The target was a type III secretion system chaperone from Hydrogenophaga sp.

Target sequence: MSPLPSPVQTVLEELGPLSDDVSTVALHDDNAWVVTYADDTQVVLTWCEEPPRLQTLTQVAQLDQALTNEHMEALLTFNLLSSQSQGARMAWSPQERSLYILRDLPEVQCDLTTLRDSLRSLLGTADYWREALMDDLNNAPRENNLTTGASQ

Starting binder sequence: HSSSNLKGKEAFFWHKGDRVRFEVEIPDEGIGEVSGVSILSVEKLSENVYEPELEYKNRKGETVRVKVRVELDPKTREPVRVTVLN

Every structure and ranking below reflects how a prediction model saw the interface, and none was measured in a laboratory.

## Ile39 to Val

Mutating binder Ile39 to Val gave a design that ranked better and became the working design. This third-strand residue kept its contact with target Ala26 and gained backbone hydrogen bonds to Leu27 and His28. The shorter side chain probably let the two backbones approach more closely.

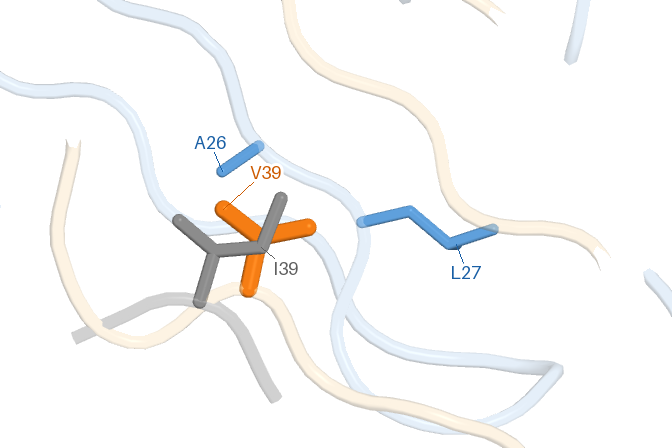
Binder Ile39 to Val near target Ala26 and Leu27, with the old side chain gray, the new one orange and target residues blue. These views use one predicted model apiece and draw its polar contacts as dashes; the text counts only contacts that most of the models share.

## Gly36 to Asn

The design carrying Gly36 to Asn ranked worse. In this binder loop, glycine's backbone had hydrogen-bonded to target Asp29. Asparagine lay against Asp29 and also hydrogen-bonded to it, but binder Phe12 lost contact with target Glu13. The loop may depend on glycine's backbone freedom.

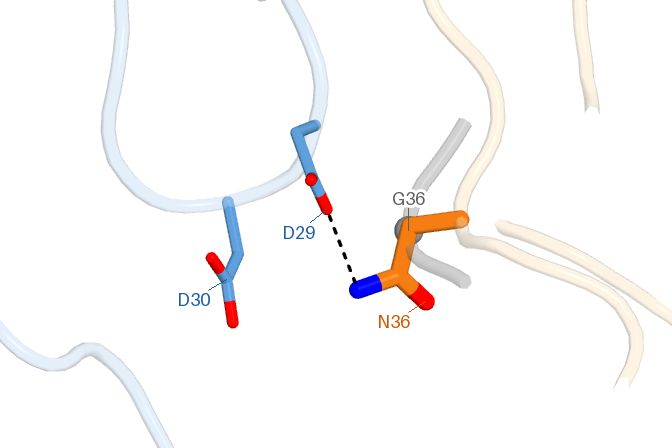
Binder Gly36 to Asn, with target Asp29 and Asp30.

## Ser35 to Tyr

With Ser35 mutated to Tyr, the binder ranked worse. Both residues only grazed target Asp29 from the loop, so the ring added no useful contact. The contacts do not explain the decline.

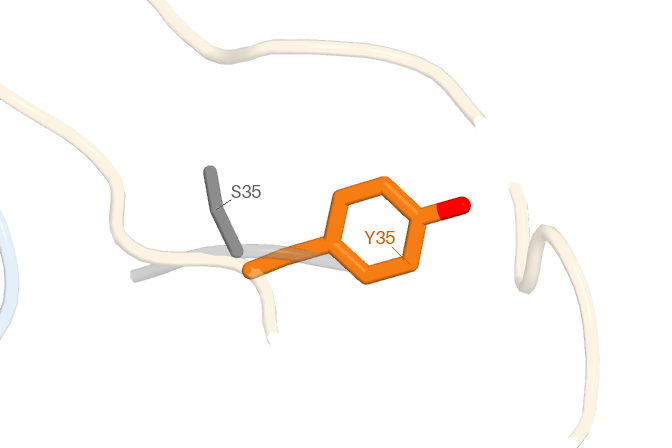
Binder Ser35 to Tyr, with no target residue near enough to be drawn.

## Ser38 to Lys

Ser38 to Lys ranked far worse. Serine, in the binder's third strand, had rested against target His28 and hydrogen-bonded to the Asp29 backbone. Lysine kept only the His28 contact, and binder Val37 also lost its backbone bond to Asp29, although binder His15 gained a bond to the target's Ser23 backbone. A short hydroxyl side chain appears better placed to secure this end of the interface.

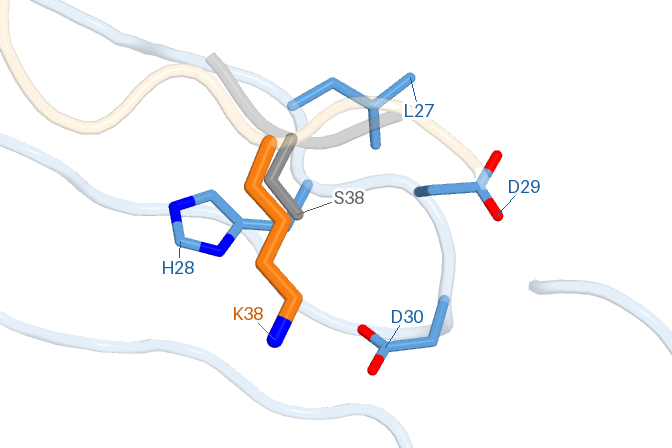
Binder Ser38 to Lys, with target Leu27, His28, Asp29 and Asp30.

## Val39 to Leu

Replacing binder Val39 with Leu produced a far worse ranking. Leucine retained the contact with target Ala26 and the backbone bond to His28, but lost the backbone pairing with Leu27. Isoleucine had lacked that pairing too, suggesting that even one extra carbon hinders the strands' approach.

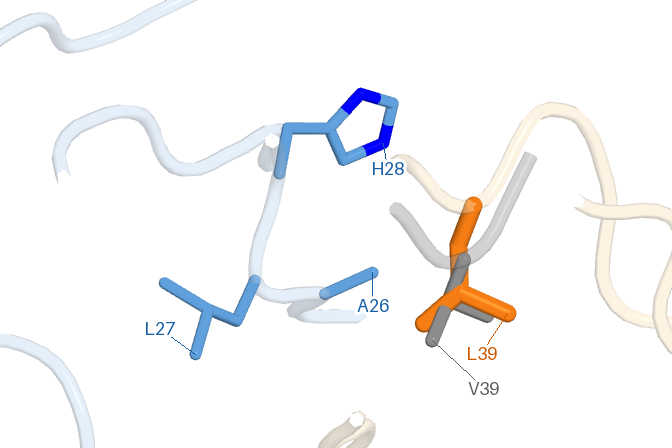
Binder Val39 to Leu, with target Ala26, Leu27 and His28.

## Trp14 to Ile

The Trp14 to Ile design ranked far worse. From the binder's first strand, tryptophan had covered target Gly16, Pro17 and Val22 through Val25, while pairing with the Val25 backbone. With isoleucine, the binder could not be placed reliably, perhaps because a compact branched side chain cannot span that broad patch.

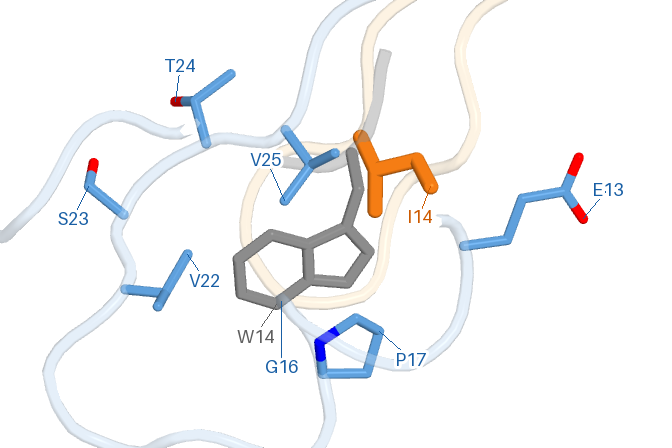
Binder Trp14 to Ile, with target Glu13, Gly16, Pro17 and Val22 through Val25.

## Leu40 to Phe

Mutation of binder Leu40 to Phe ranked worse. Leucine, in the third strand, had only brushed target His28, and phenylalanine made no consistent contact with the target. So small a difference leaves the outcome largely unexplained.

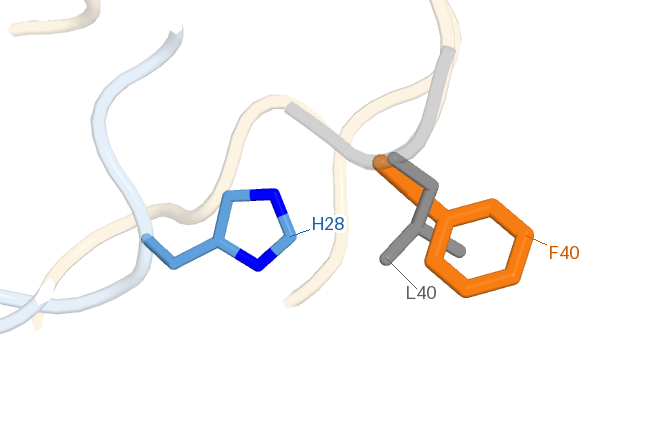
Binder Leu40 to Phe, with target His28.

## Phe12 to Met

When binder Phe12 became Met, the design ranked far worse. The first-strand phenylalanine had lain against target Glu13, Leu27 and Trp33 and paired with the Leu27 backbone. Methionine kept all but the Glu13 contact. Binder Ser38 gained a hydrogen bond to target His28, while binder Val39 lost its own. A flexible chain probably filled this site less well than a flat ring.

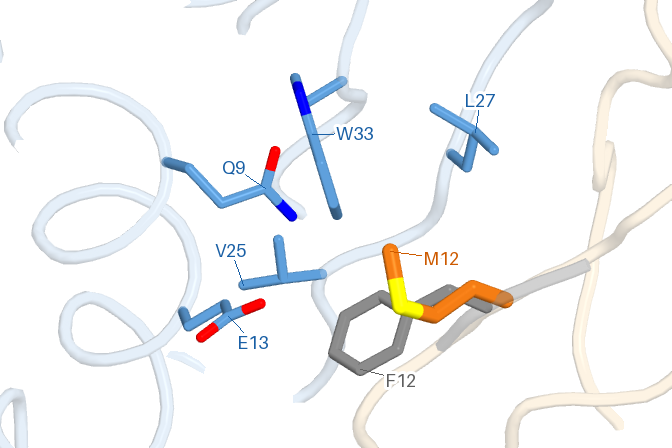
Binder Phe12 to Met, with target Gln9, Glu13, Val25, Leu27 and Trp33.

## Gly36 to Tyr

Gly36 to Tyr ranked worse than the working design. Tyrosine reached target Leu27 and Asp30, and its backbone bonded to Asp30 instead of Asp29. However, binder Val37 and Ser38 lost their hydrogen bonds to target Asp29, and binder Val39 lost its bond to His28. Together with the asparagine result, this suggests that the loop sits best without a side chain here.

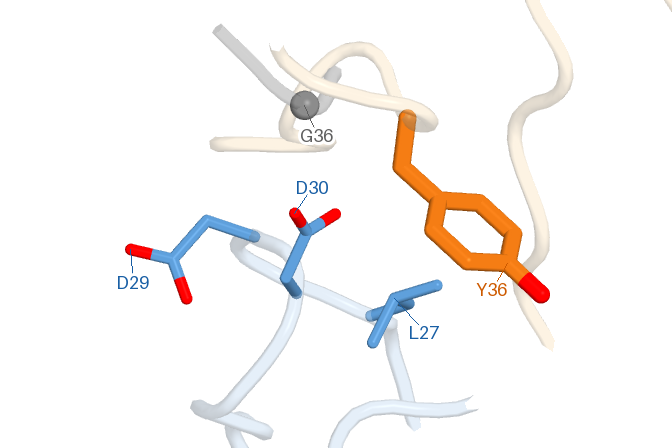
Binder Gly36 to Tyr, with target Leu27, Asp29 and Asp30.

## Val39 to Trp

A far worse ranking followed the mutation of binder Val39 to Trp. Valine's contact with target Ala26 and backbone bonds to Leu27 and His28 gave way to an uncertain binding arrangement. The bulky indole was probably too large for a site where isoleucine and leucine had already fared worse than valine.

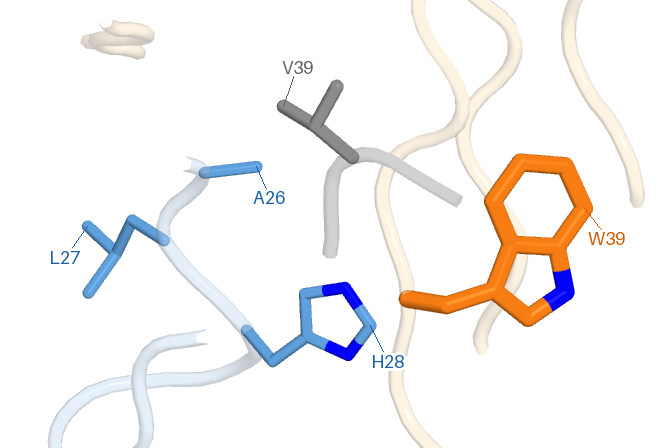
Binder Val39 to Trp, laid onto the earlier design's pose, with target Ala26, Leu27 and His28.

## His15 to Val

The binder with His15 mutated to Val ranked worse. Histidine, in the first strand, had hydrogen-bonded to target Thr24, which valine's nonpolar side chain cannot do. Valine only skimmed Ser23 and Thr24, and binder Lys16 lost its backbone bond to Ser23. These small hydroxyl residues seem to favor a polar partner.

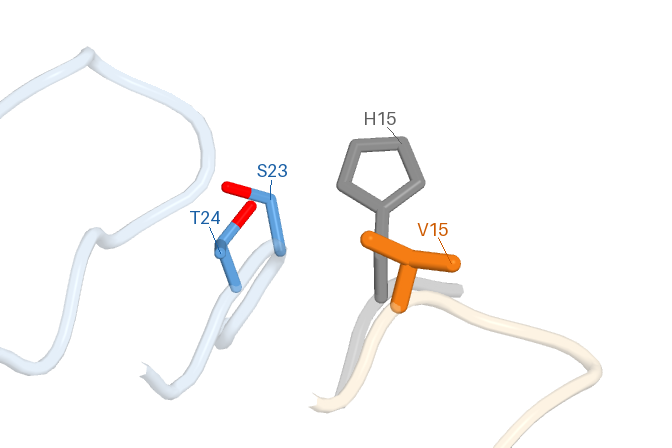
Binder His15 to Val, with target Ser23 and Thr24.

## Phe12 to Leu

Changing binder Phe12 to Leu ranked far worse. Leucine preserved the side-chain contact and backbone pairing with target Leu27 but reached neither Glu13 nor Trp33. Binder His15 gained a bond to the target's Ser23 backbone, without making up the loss. Hydrophobic character alone was apparently insufficient at position 12.

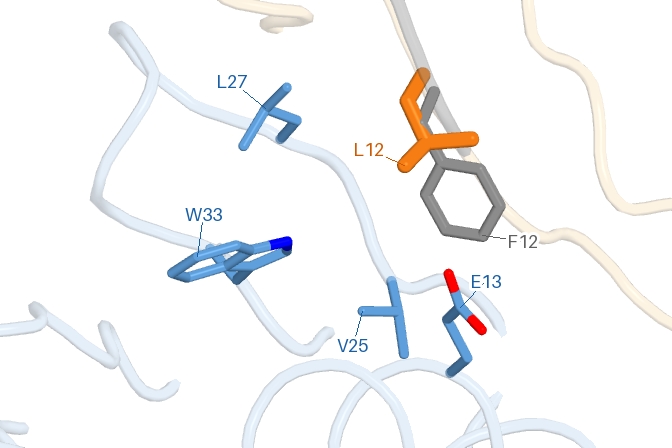
Binder Phe12 to Leu, with target Glu13, Val25, Leu27 and Trp33.

## Phe12 to Val

The design with Phe12 to Val ranked far worse. Its position on the target was unresolved, so no new contacts could be assigned. Valine presumably left empty much of the space that the ring had filled between target Glu13, Leu27 and Trp33.

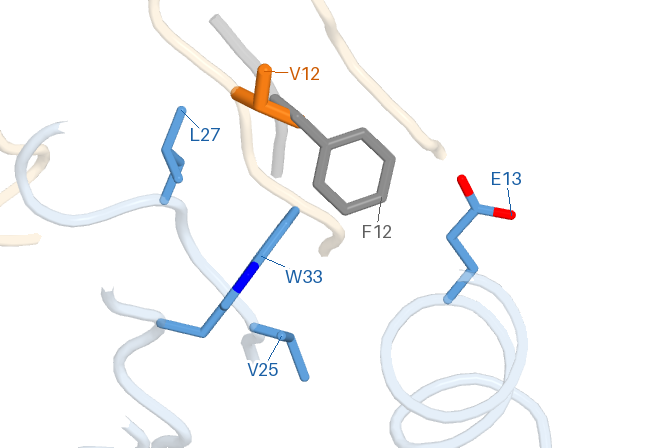
Binder Phe12 to Val, with target Glu13, Val25, Leu27 and Trp33.

## Arg21 to Gln

Substituting Gln for binder Arg21 gave a design that ranked worse. Arginine had formed a salt bridge from the second strand to target Glu13, whereas the shorter, neutral glutamine found no lasting partner. Binder Phe12 lost its Glu13 contact, and binder Arg19 lost its bond to that residue's backbone. The charge pair may help position this region against the target helix.

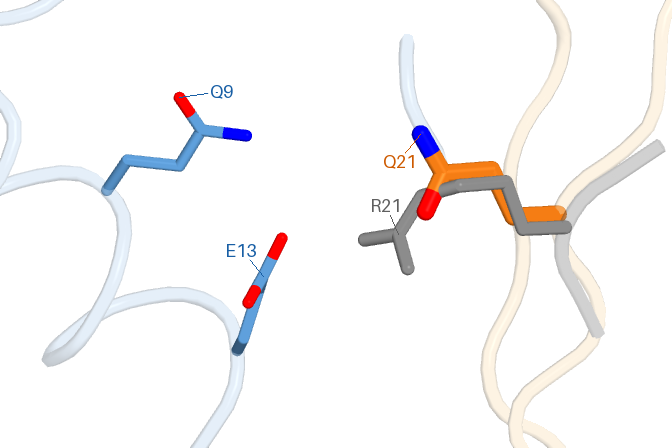
Binder Arg21 to Gln, with target Gln9 and Glu13.

## Trp14 to Tyr

Trp14 to Tyr ranked better and was carried into the working design. Tyrosine kept the contacts with target Gly16, Pro17, Thr24 and Val25 and the Val25 backbone pairing, but no longer reached Val22 or Ser23. Binder Arg19 gained contact with target Pro17 and lost its bond to the Glu13 backbone. Binder Phe13 and Lys16 also lost their links to target Ala26 and Ser23, respectively. The smaller aromatic ring may have fitted more comfortably, though the contacts alone do not explain the gain.

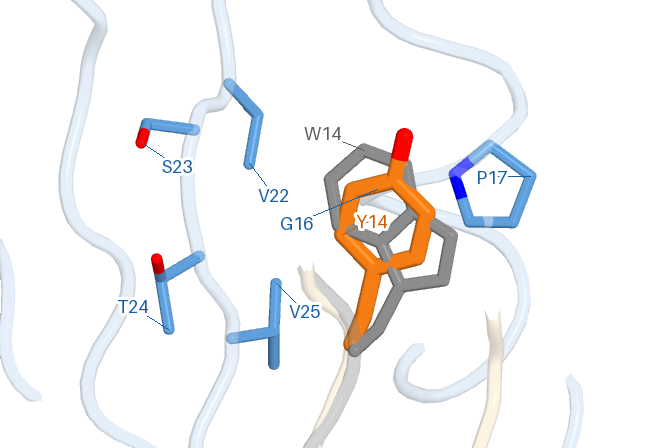
Binder Trp14 to Tyr, with target Gly16, Pro17 and Val22 through Val25.

## Arg19 to His

With His in place of binder Arg19, the design ranked worse. In the working design, this second-strand arginine formed a salt bridge with target Glu14 and touched Pro17. Histidine gave up the salt bridge, lay against Glu13 and Pro17, and hydrogen-bonded to the Glu13 backbone. Binder Phe13 regained target Ala26. These added contacts brought no net benefit, possibly because a rigid ring crowded the helix.

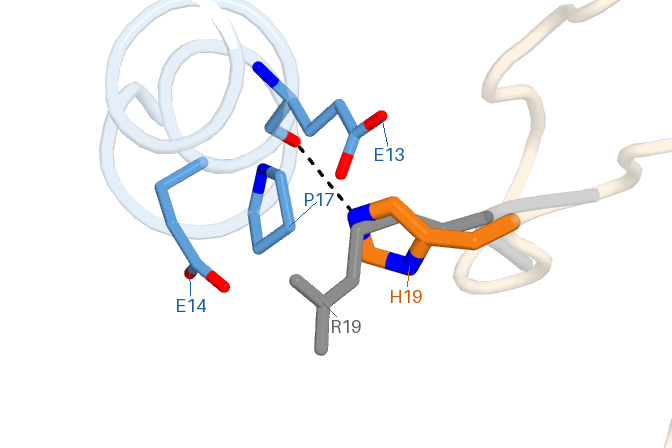
Binder Arg19 to His, with target Glu13, Glu14 and Pro17.

## Phe12 to Asn

Mutating binder Phe12 to Asn resulted in a far worse ranking. The model no longer settled on a dependable arrangement of the complex. A small polar amide was probably a poor substitute for the ring against nonpolar target Leu27 and Trp33.

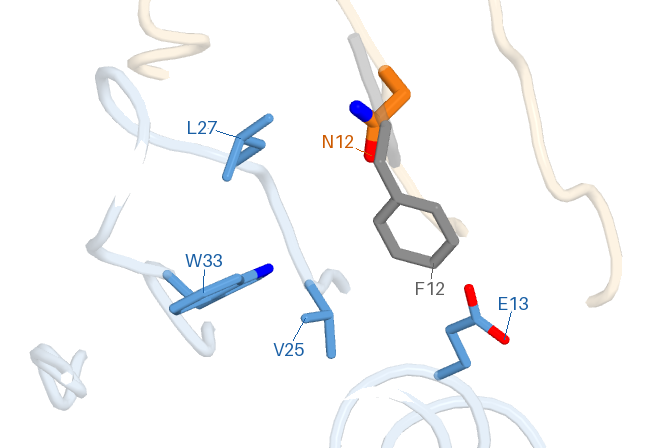
Binder Phe12 to Asn, with target Glu13, Val25, Leu27 and Trp33.

## Arg19 to Ser

The Arg19 to Ser design ranked better and became the working design. Serine dropped the salt bridge to target Glu14 and made only glancing contact with Glu13 and Pro17. The salt bridge was thus dispensable, and its loss alone was unlikely to explain the histidine result. A small residue may relieve crowding here, although the contacts do not establish this.

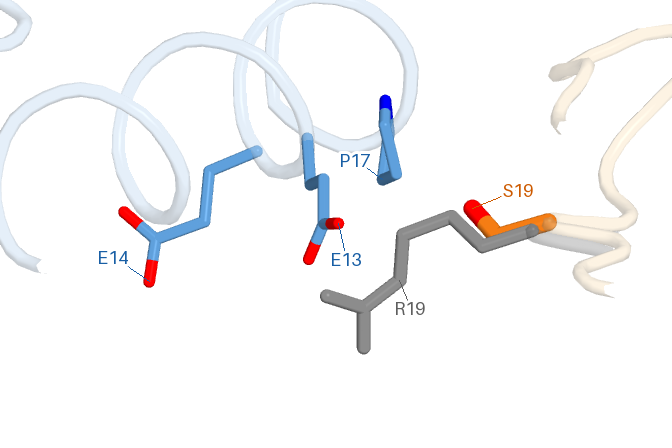
Binder Arg19 to Ser, with target Glu13, Glu14 and Pro17.

## Tyr14 to Thr

Binder Tyr14 to Thr ranked worse. Tyrosine in the working design covered target Gly16, Pro17, Ser23 and Val25. Threonine rested only against Pro17, though it kept the Val25 backbone pairing and added a hydrogen bond to that backbone. Binder Phe13 regained target Ala26, while binder His15 traded its hydrogen bond to target Thr24 for simple contact. As with isoleucine, a small branched residue apparently could not replace an aromatic face.

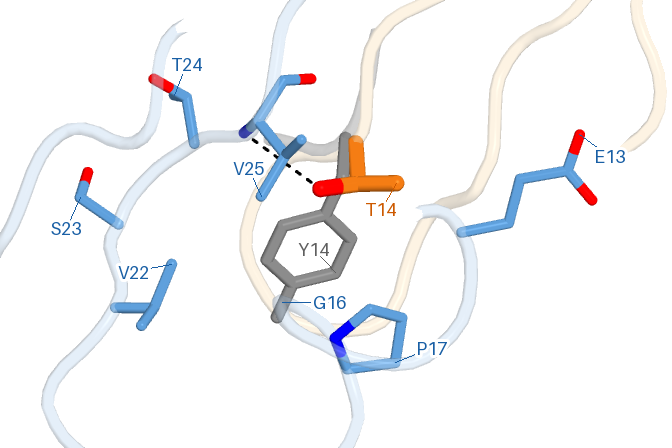
Binder Tyr14 to Thr, with target Glu13, Gly16, Pro17 and Val22 through Val25.

## Final design and target preferences

The best design combined Ile39 to Val, Trp14 to Tyr and Arg19 to Ser. It ranked far better than the starting binder, and its interface was predicted with confidence.

Final binder sequence: HSSSNLKGKEAFFYHKGDSVRFEVEIPDEGIGEVSGVSVLSVEKLSENVYEPELEYKNRKGETVRVKVRVELDPKTREPVRVTVLN

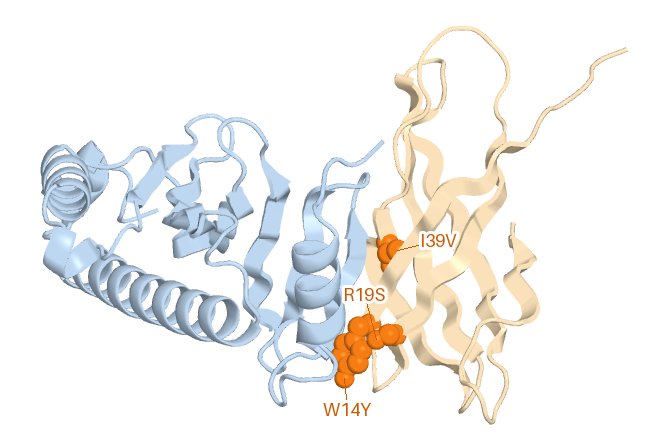
The final complex, with the target pale blue, the binder pale orange and side chains that differ from the start as orange spheres.

The predictions favor a binder that hydrogen-bonds along the target backbone from Ser23 to Asp29 and anchors itself with aromatic side chains. Binder position 12 favors phenylalanine against target Glu13, Leu27 and Trp33. Position 14 favors a ring, preferably tyrosine, over target Gly16, Pro17 and Val25. Binder position 39 favors compact valine beside target Ala26, with Gly36, Val37 and Ser38 preserving the hydrogen bonds to target Asp29.

Among the polar contacts, the predictions favor binder His15 facing target Thr24 and the positive charge of binder Arg21 facing target Glu13, while small serine suits position 19. They argue against nonaromatic residues at binder positions 12 and 14, larger side chains at 36, 38 and 39, and aromatic additions at peripheral positions 35 and 40.